Interviewer: The target is a TetR family transcriptional regulator C-terminal domain-containing protein from Streptosporangiaceae.

Target sequence: MATHSAERGRTTRQRLLDGLAAELTARPGIGEGVDWLLGELSRYSGADPASLLVLEMFLASTRLPELRERLGVQIGGFRAVVASWLTARGYRGDAEAAAALLAASLDGIVLHRVLDPGLDPAAQAGPLRAMFAAGQTAPGPASGPRTRTRRTEA

Starting minibinder: MSEEEKERLRRNIRSLGRVVARGLFNPEAAREVLRLAEDAIRGASPEEMERKVNRIIDEAAEKNPQAANDADDAKIIARGIAKYLRELQS

Modelled complex:
Amino acid sequence: MATHSAERGRTTRQRLLDGLAAELTARPGIGEGVDWLLGELSRYSGADPASLLVLEMFLASTRLPELRERLGVQIGGFRAVVASWLTARGYRGDAEAAAALLAASLDGIVLHRVLDPGLDPAAQAGPLRAMFAAGQTAPGPASGPRTRTRRTEA
Amino acid sequence: MSEEEKERLRRNIRSLGRVVARGLFNPEAAREVLRLAEDAIRGASPEEMERKVNRIIDEAAEKNPQAANDADDAKIIARGIAKYLRELQS
Repeated sequence: MATHSAERGRTTRQRLLDGLAAELTARPGIGEGVDWLLGELSRYSGADPASLLVLEMFLASTRLPELRERLGVQIGGFRAVVASWLTARGYRGDAEAAAALLAASLDGIVLHRVLDPGLDPAAQAGPLRAMFAAGQTAPGPASGPRTRTRRTEA
Repeated sequence: MSEEEKERLRRNIRSLGRVVARGLFNPEAAREVLRLAEDAIRGASPEEMERKVNRIIDEAAEKNPQAANDADDAKIIARGIAKYLRELQS
């Protein structure tokens, strides 16, 4: 029975997260998943109503603790799907930190398009792919693992 | 209530109106929601405001099922407004 309200809310959010997972899984590697995510951003000029609503919700969350908690759950779900996908694709670094960085980069690209409409999300693919390519090489024995103590989110 | 407290409430009311207008694709519902929230600032019952606003949000979301997540956000904002008003009254 926790199912009625949870089913309605979970059905929408869970379907979005299931769709994200399916699209990432359909890509043969991390690079192609990055390309797909960046391609999805091209729909948003940054000044479009949906992007402006995201900014509104971010600001409102500073005044409304329950909204902040809810939005945190939403971004946590996104990051969890990405982290699981990175691990499944052989990323050997700290997948949770990498997913958080990827999510922040996608948000930052859309945000910067408000001020720089010529910023093309697809042009960011090379640098983003390079960040994750390093995590796919075998870790050196002298390299410390990336520690959980460095999980900061902006 | 001080002018600073009113201004804080009105920022949250503006956020509520924007979610209803843009997230639920219903500018007419947004205007009604804003009026109900402003009435609560002027002394109408916060609980009655929240109940009426939630009904309007549910009706708007039925017309746009893809907006269920935005409807939940709107209800959380409405609840936050009502809670703050009750705190100021006590």

Designer: All structures and binding effects here are computed predictions, not measurements.

Interviewer: Binder D73, on helix 4, packs against target L67 and forms a salt bridge with R70. How does D73→N alter the interaction?

Designer: It is predicted to enhance it, making this the current lead. Asparagine keeps the L67 contact and hydrogen-bonds to R70. A neutral amide probably sits more comfortably beside leucine than a charge does.

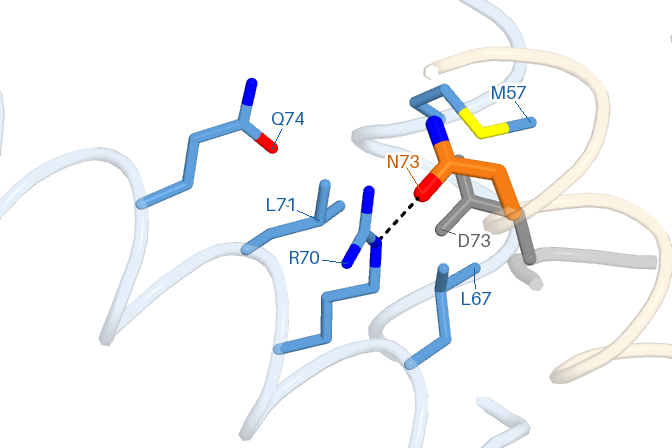
Binder D73→N near target M57, L67 and R70, with the old side chain gray, the new one orange and target residues blue. These views use one predicted model apiece and draw its polar contacts as dashes; only those that persist from model to model count as bonds in the text.

Interviewer: On helix 1, R11 packs against target R63 and hydrogen-bonds to it through the backbone. Should R11→L be avoided?

Designer: Not necessarily; it's predicted to be neutral, and the lead stands. Leucine preserves both contacts, suggesting that neither needs arginine's charge.

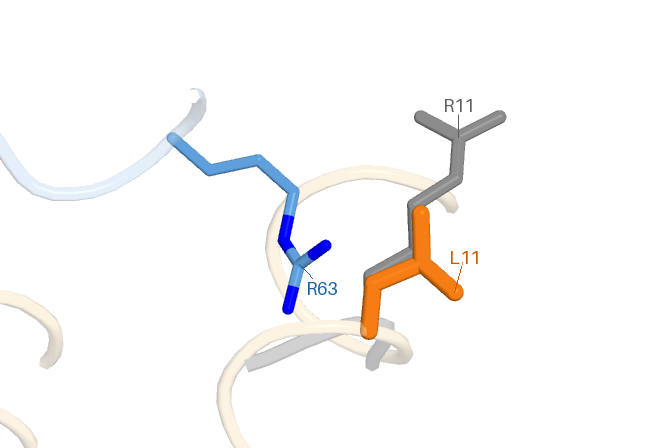
Binder R11→L beside target R63.

Interviewer: Binder S15 hydrogen-bonds to target E56 and R63. Does S15→L disrupt association?

Designer: Yes, severely, in the prediction. Leucine reaches target M57 and A60 but cannot make serine's hydrogen bonds. Binder R11 also loses its backbone bond to target R63, so the extra bulk may unsettle the helix.

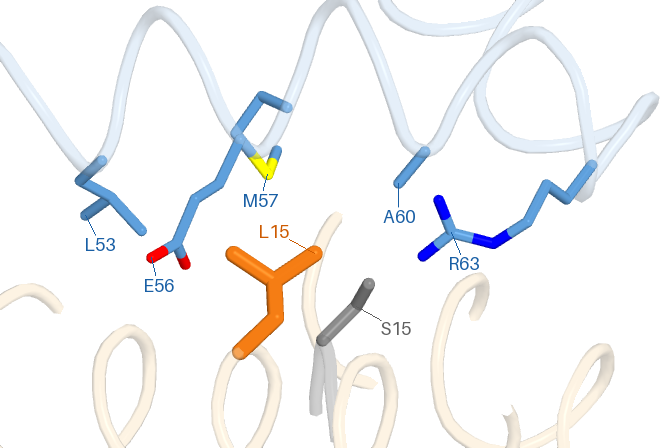
Binder S15→L among target E56, M57, A60 and R63.

Interviewer: Next come G23→Q and I76→V together. G23 grazes target L53, while I76 rests against E66, L67 and R70. Better, worse or tie?

Designer: Worse, as modelled. Glutamine packs against L53, but the shorter valine misses R70, and binder R11 and N12 lose their hydrogen bonds to target R63. Either mutation could be responsible.

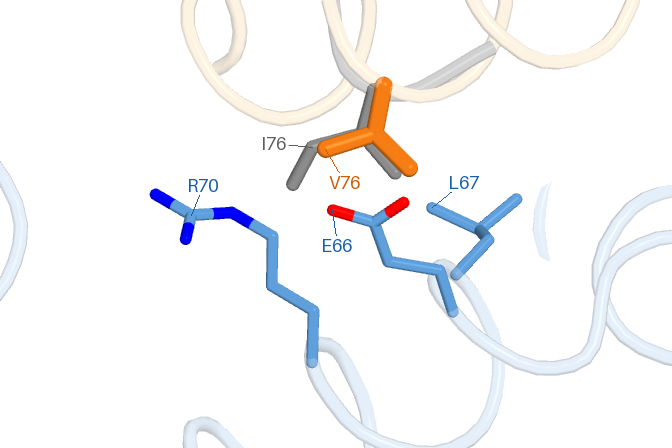
Binder I76→V beside target E66, L67 and R70.

Interviewer: R22 lies against target P49 and L52; D72 hydrogen-bonds to target T12 and pairs with R70. What do R22→K and D72→P do to the interaction?

Designer: They are predicted to diminish it. The binder shifts, and lysine trades P49 and L52 for a salt bridge with target E56. Proline gives up aspartate's polar contacts and may distort helix 4, though the two effects can't be separated.

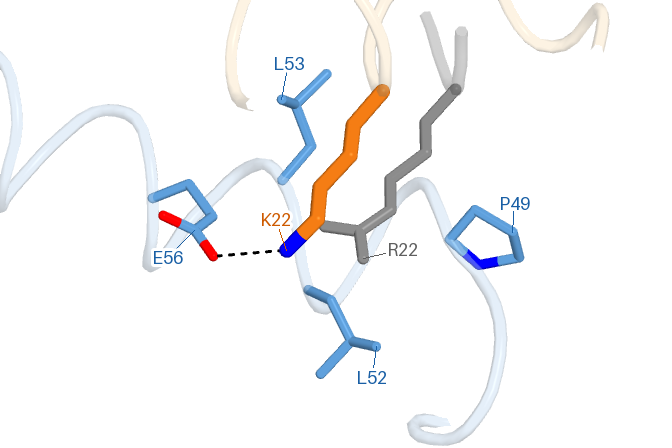
Binder R22→K near target P49, L52 and E56.

Interviewer: With those same starting contacts, should R22→Y plus D72→E be avoided?

Designer: No, the pair boosts predicted binding and becomes the current lead. Tyrosine packs against target P49 and L52, a nonpolar patch that plausibly suits a ring. The longer glutamate keeps aspartate's contacts and adds packing against target T12. Neither mutation can take the credit alone.

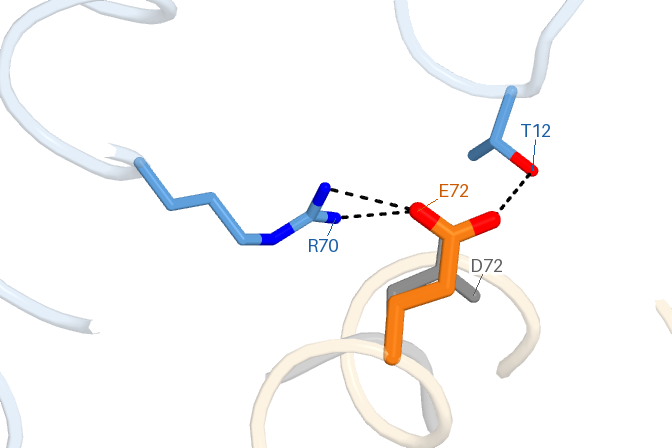
Binder D72→E beside target T12 and R70.

Interviewer: Back to S15, which links target E56 and R63. Does S15→I disrupt association?

Designer: Yes, predicted binding falls sharply. Isoleucine touches target E56, M57 and A60, but serine's hydrogen bonds vanish and binder V19 loses M57. As with leucine, nonpolar packing seems a poor exchange here.

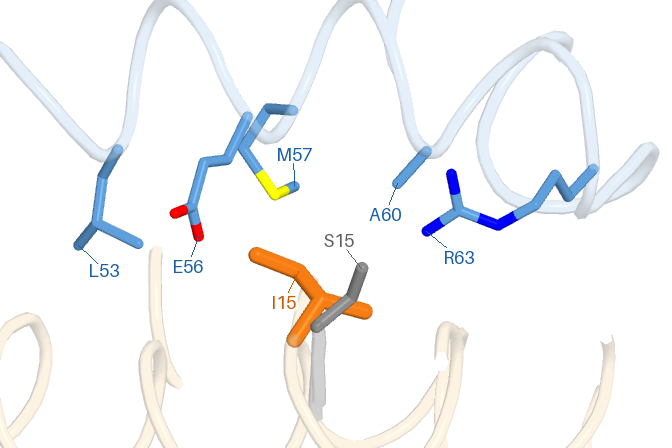
Binder S15→I among target E56, M57, A60 and R63.

Interviewer: N12 hydrogen-bonds to target R63 and touches L64, close to S15's bonds with E56 and R63. How would you tag N12→L with S15→N?

Designer: Much worse, computationally. Leucine packs against R63 and L64, and asparagine still bonds to E56, but neither hydrogen-bonds to R63. Binder R11's backbone bond goes too. Losing that network is a likely cause, with the blame undivided between the mutations.

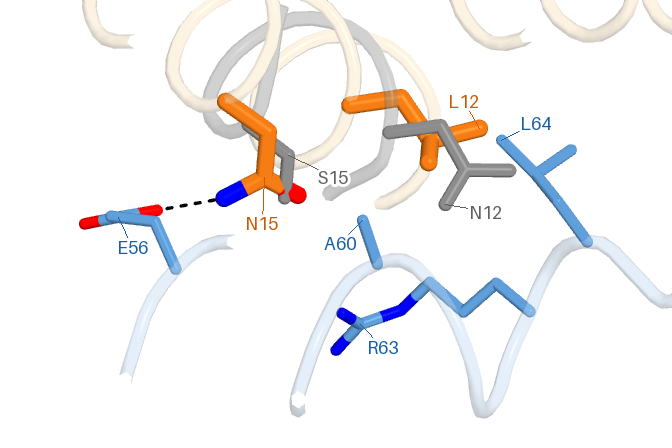
Binder N12→L and S15→N near target E56, A60, R63 and L64.

Interviewer: G23 only brushes target L53, and A68 only brushes T12. How do G23→I and A68→G affect the interaction?

Designer: They greatly diminish it in the model. Both positions remain marginal, and their contacts don't explain the drop. Isoleucine might crowd the binder's own fold, or glycine might loosen helix 4.

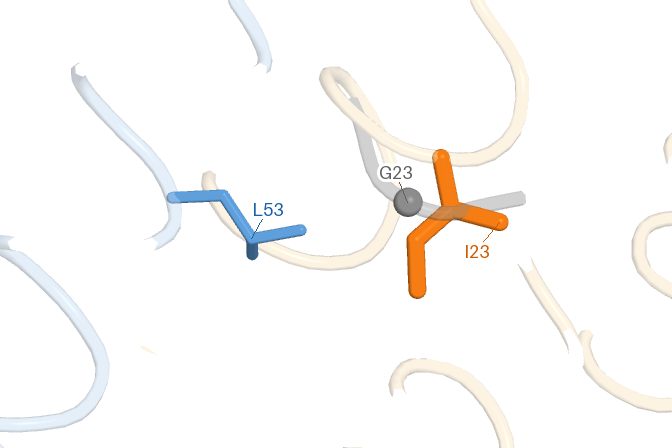
Binder G23→I near target L53.

Interviewer: R8 makes scant contact with target R63, while S15 bonds to it and E56. Should R8→W with S15→H be avoided?

Designer: Yes, predicted binding drops. Tryptophan packs against target R63 and L64, and histidine keeps serine's hydrogen-bond partners. However, binder R11 and N12 lose their bonds to R63, perhaps because one or both rings are too bulky.

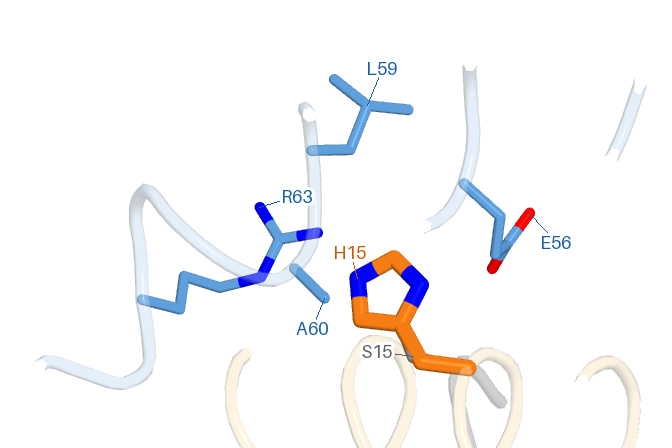
Binder S15→H among target E56, L59, A60 and R63.

Interviewer: Does N12→E alone disrupt association, given asparagine's hydrogen bond to target R63 and contact with L64?

Designer: Yes, association is predicted to weaken. Glutamate gains a salt bridge with R63, but binder R11's backbone bond to that arginine disappears. The geometry around R63 appears to matter more than adding an opposite charge.

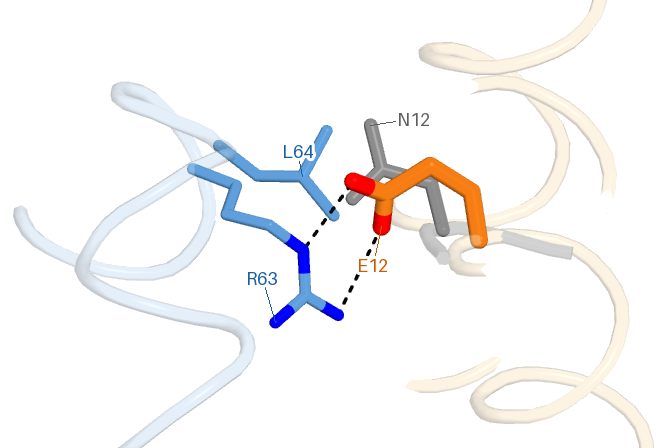
Binder N12→E beside target R63 and L64.

Interviewer: E72 engages target T12 and R70; N73 touches M57 and L67 and bonds to R70. Is E72→V with N73→D better, worse or a tie?

Designer: Worse, by prediction. Valine loses T12 and the salt bridge to R70. Aspartate forms its own bridge to R70 but loses M57. This reverses the earlier favorable mutation at 73, though valine may also contribute.

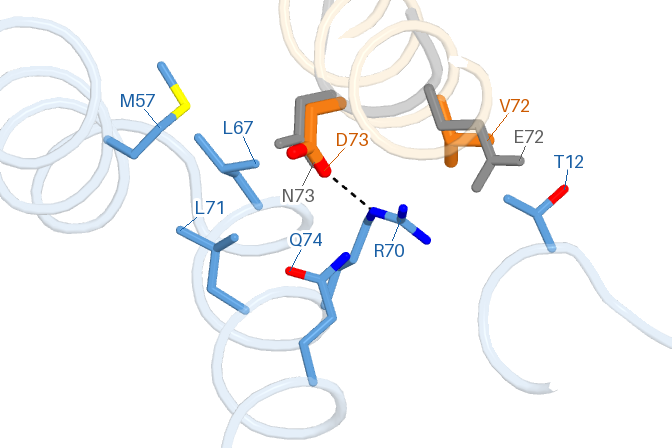
Binder E72→V and N73→D near target T12, M57, L67 and R70.

Interviewer: How does N73→L change the interaction, replacing that asparagine among target M57, L67 and R70?

Designer: The predicted interaction is essentially unaltered, so asparagine stays. Leucine packs against target L67 and L71, perhaps offsetting the lost hydrogen bond to R70. Both uncharged residues seem to suit this spot.

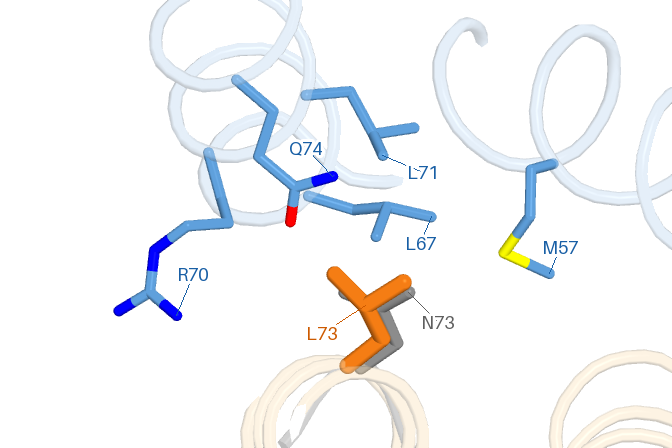
Binder N73→L among target M57, L67, R70 and L71.

Interviewer: R11 has its packing and backbone bond with target R63, whose like charge is close by. Should R11→P be avoided?

Designer: Not necessarily; it's neutral in the model and isn't carried forward. Proline keeps both contacts and removes the charge. With leucine also tolerated, this side chain seems to matter little, although proline generally strains helices.

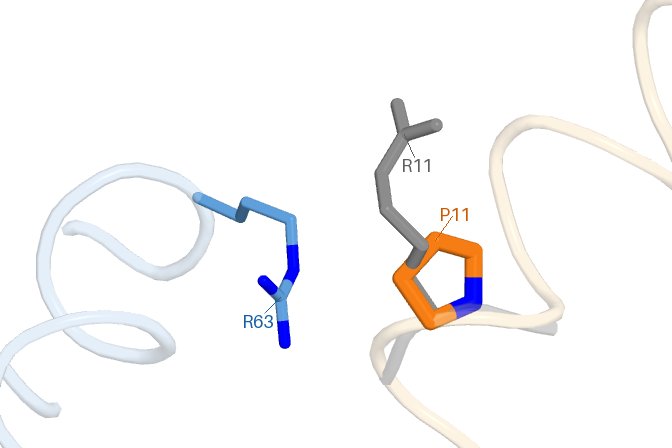
Binder R11→P beside target R63.

Interviewer: A68 and D70 sit at the fringes of target T12 and L53, respectively. Do A68→I and D70→S disrupt association?

Designer: No, predicted association is about the same, and the lead is unchanged. Isoleucine now packs against T12, while serine remains peripheral. That added edge contact apparently brings little.

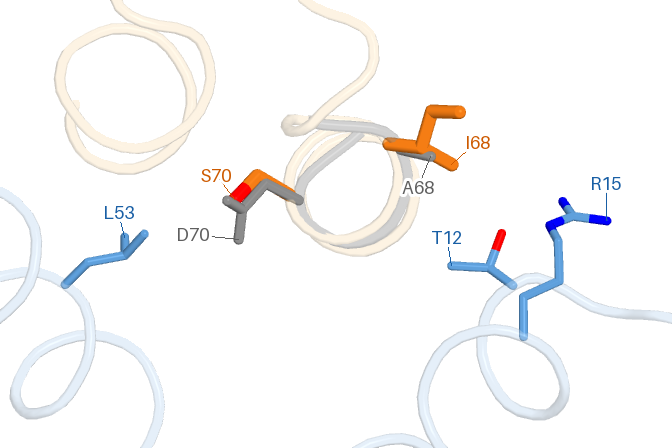
Binder A68→I and D70→S near target T12, R15 and L53.

Interviewer: Which design comes out best overall?

Designer: The one carrying R22→Y, D72→E and D73→N. Its modelled interface is confident, and it is predicted to bind far better than the start.

Final sequence: MSEEEKERLRRNIRSLGRVVAYGLFNPEAAREVLRLAEDAIRGASPEEMERKVNRIIDEAAEKNPQAANDAENAKIIARGIAKYLRELQS

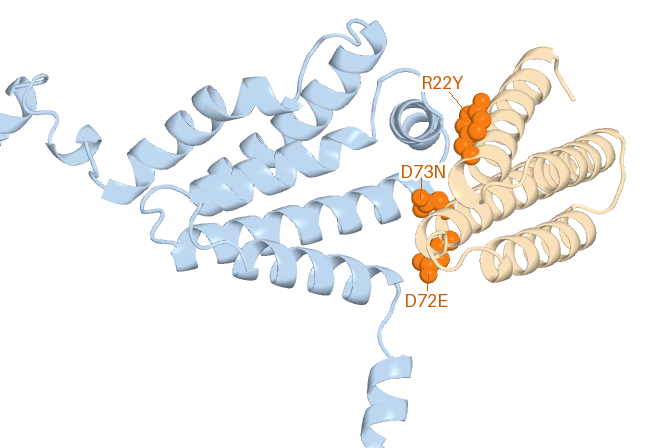
The final complex, with the target pale blue, the binder pale orange and side chains that differ from the start as orange spheres.

Interviewer: What does this target want from a binder?

Designer: On helix 1, the predictions favor small, polar S15 and neutral N12, hydrogen-bonding into the target's E56 and R63 region. Binder R18 pairs with target E56, V19 covers L53 and M57, and Y22 covers P49 and L52. Position 11 is permissive, provided its backbone bond survives.

On helix 4, they favor an acid at 72 reaching target T12 and R70, and an uncharged residue at 73, although E72 improves the design only in company with Y22. Binder I76 and I77 supply nonpolar packing around target L67, N69 bonds to R70 and Q74, and R79 pairs with E66. Of those four, only I76 is ever varied.

The predictions argue against larger residues at 15 and glutamate at 12. Replacing glycine 23, shortening I76 and removing the acid at 72 also look risky, though that evidence comes from paired mutations. Above all, they disfavor buying extra packing or a salt bridge at the cost of the hydrogen bonds around target R63.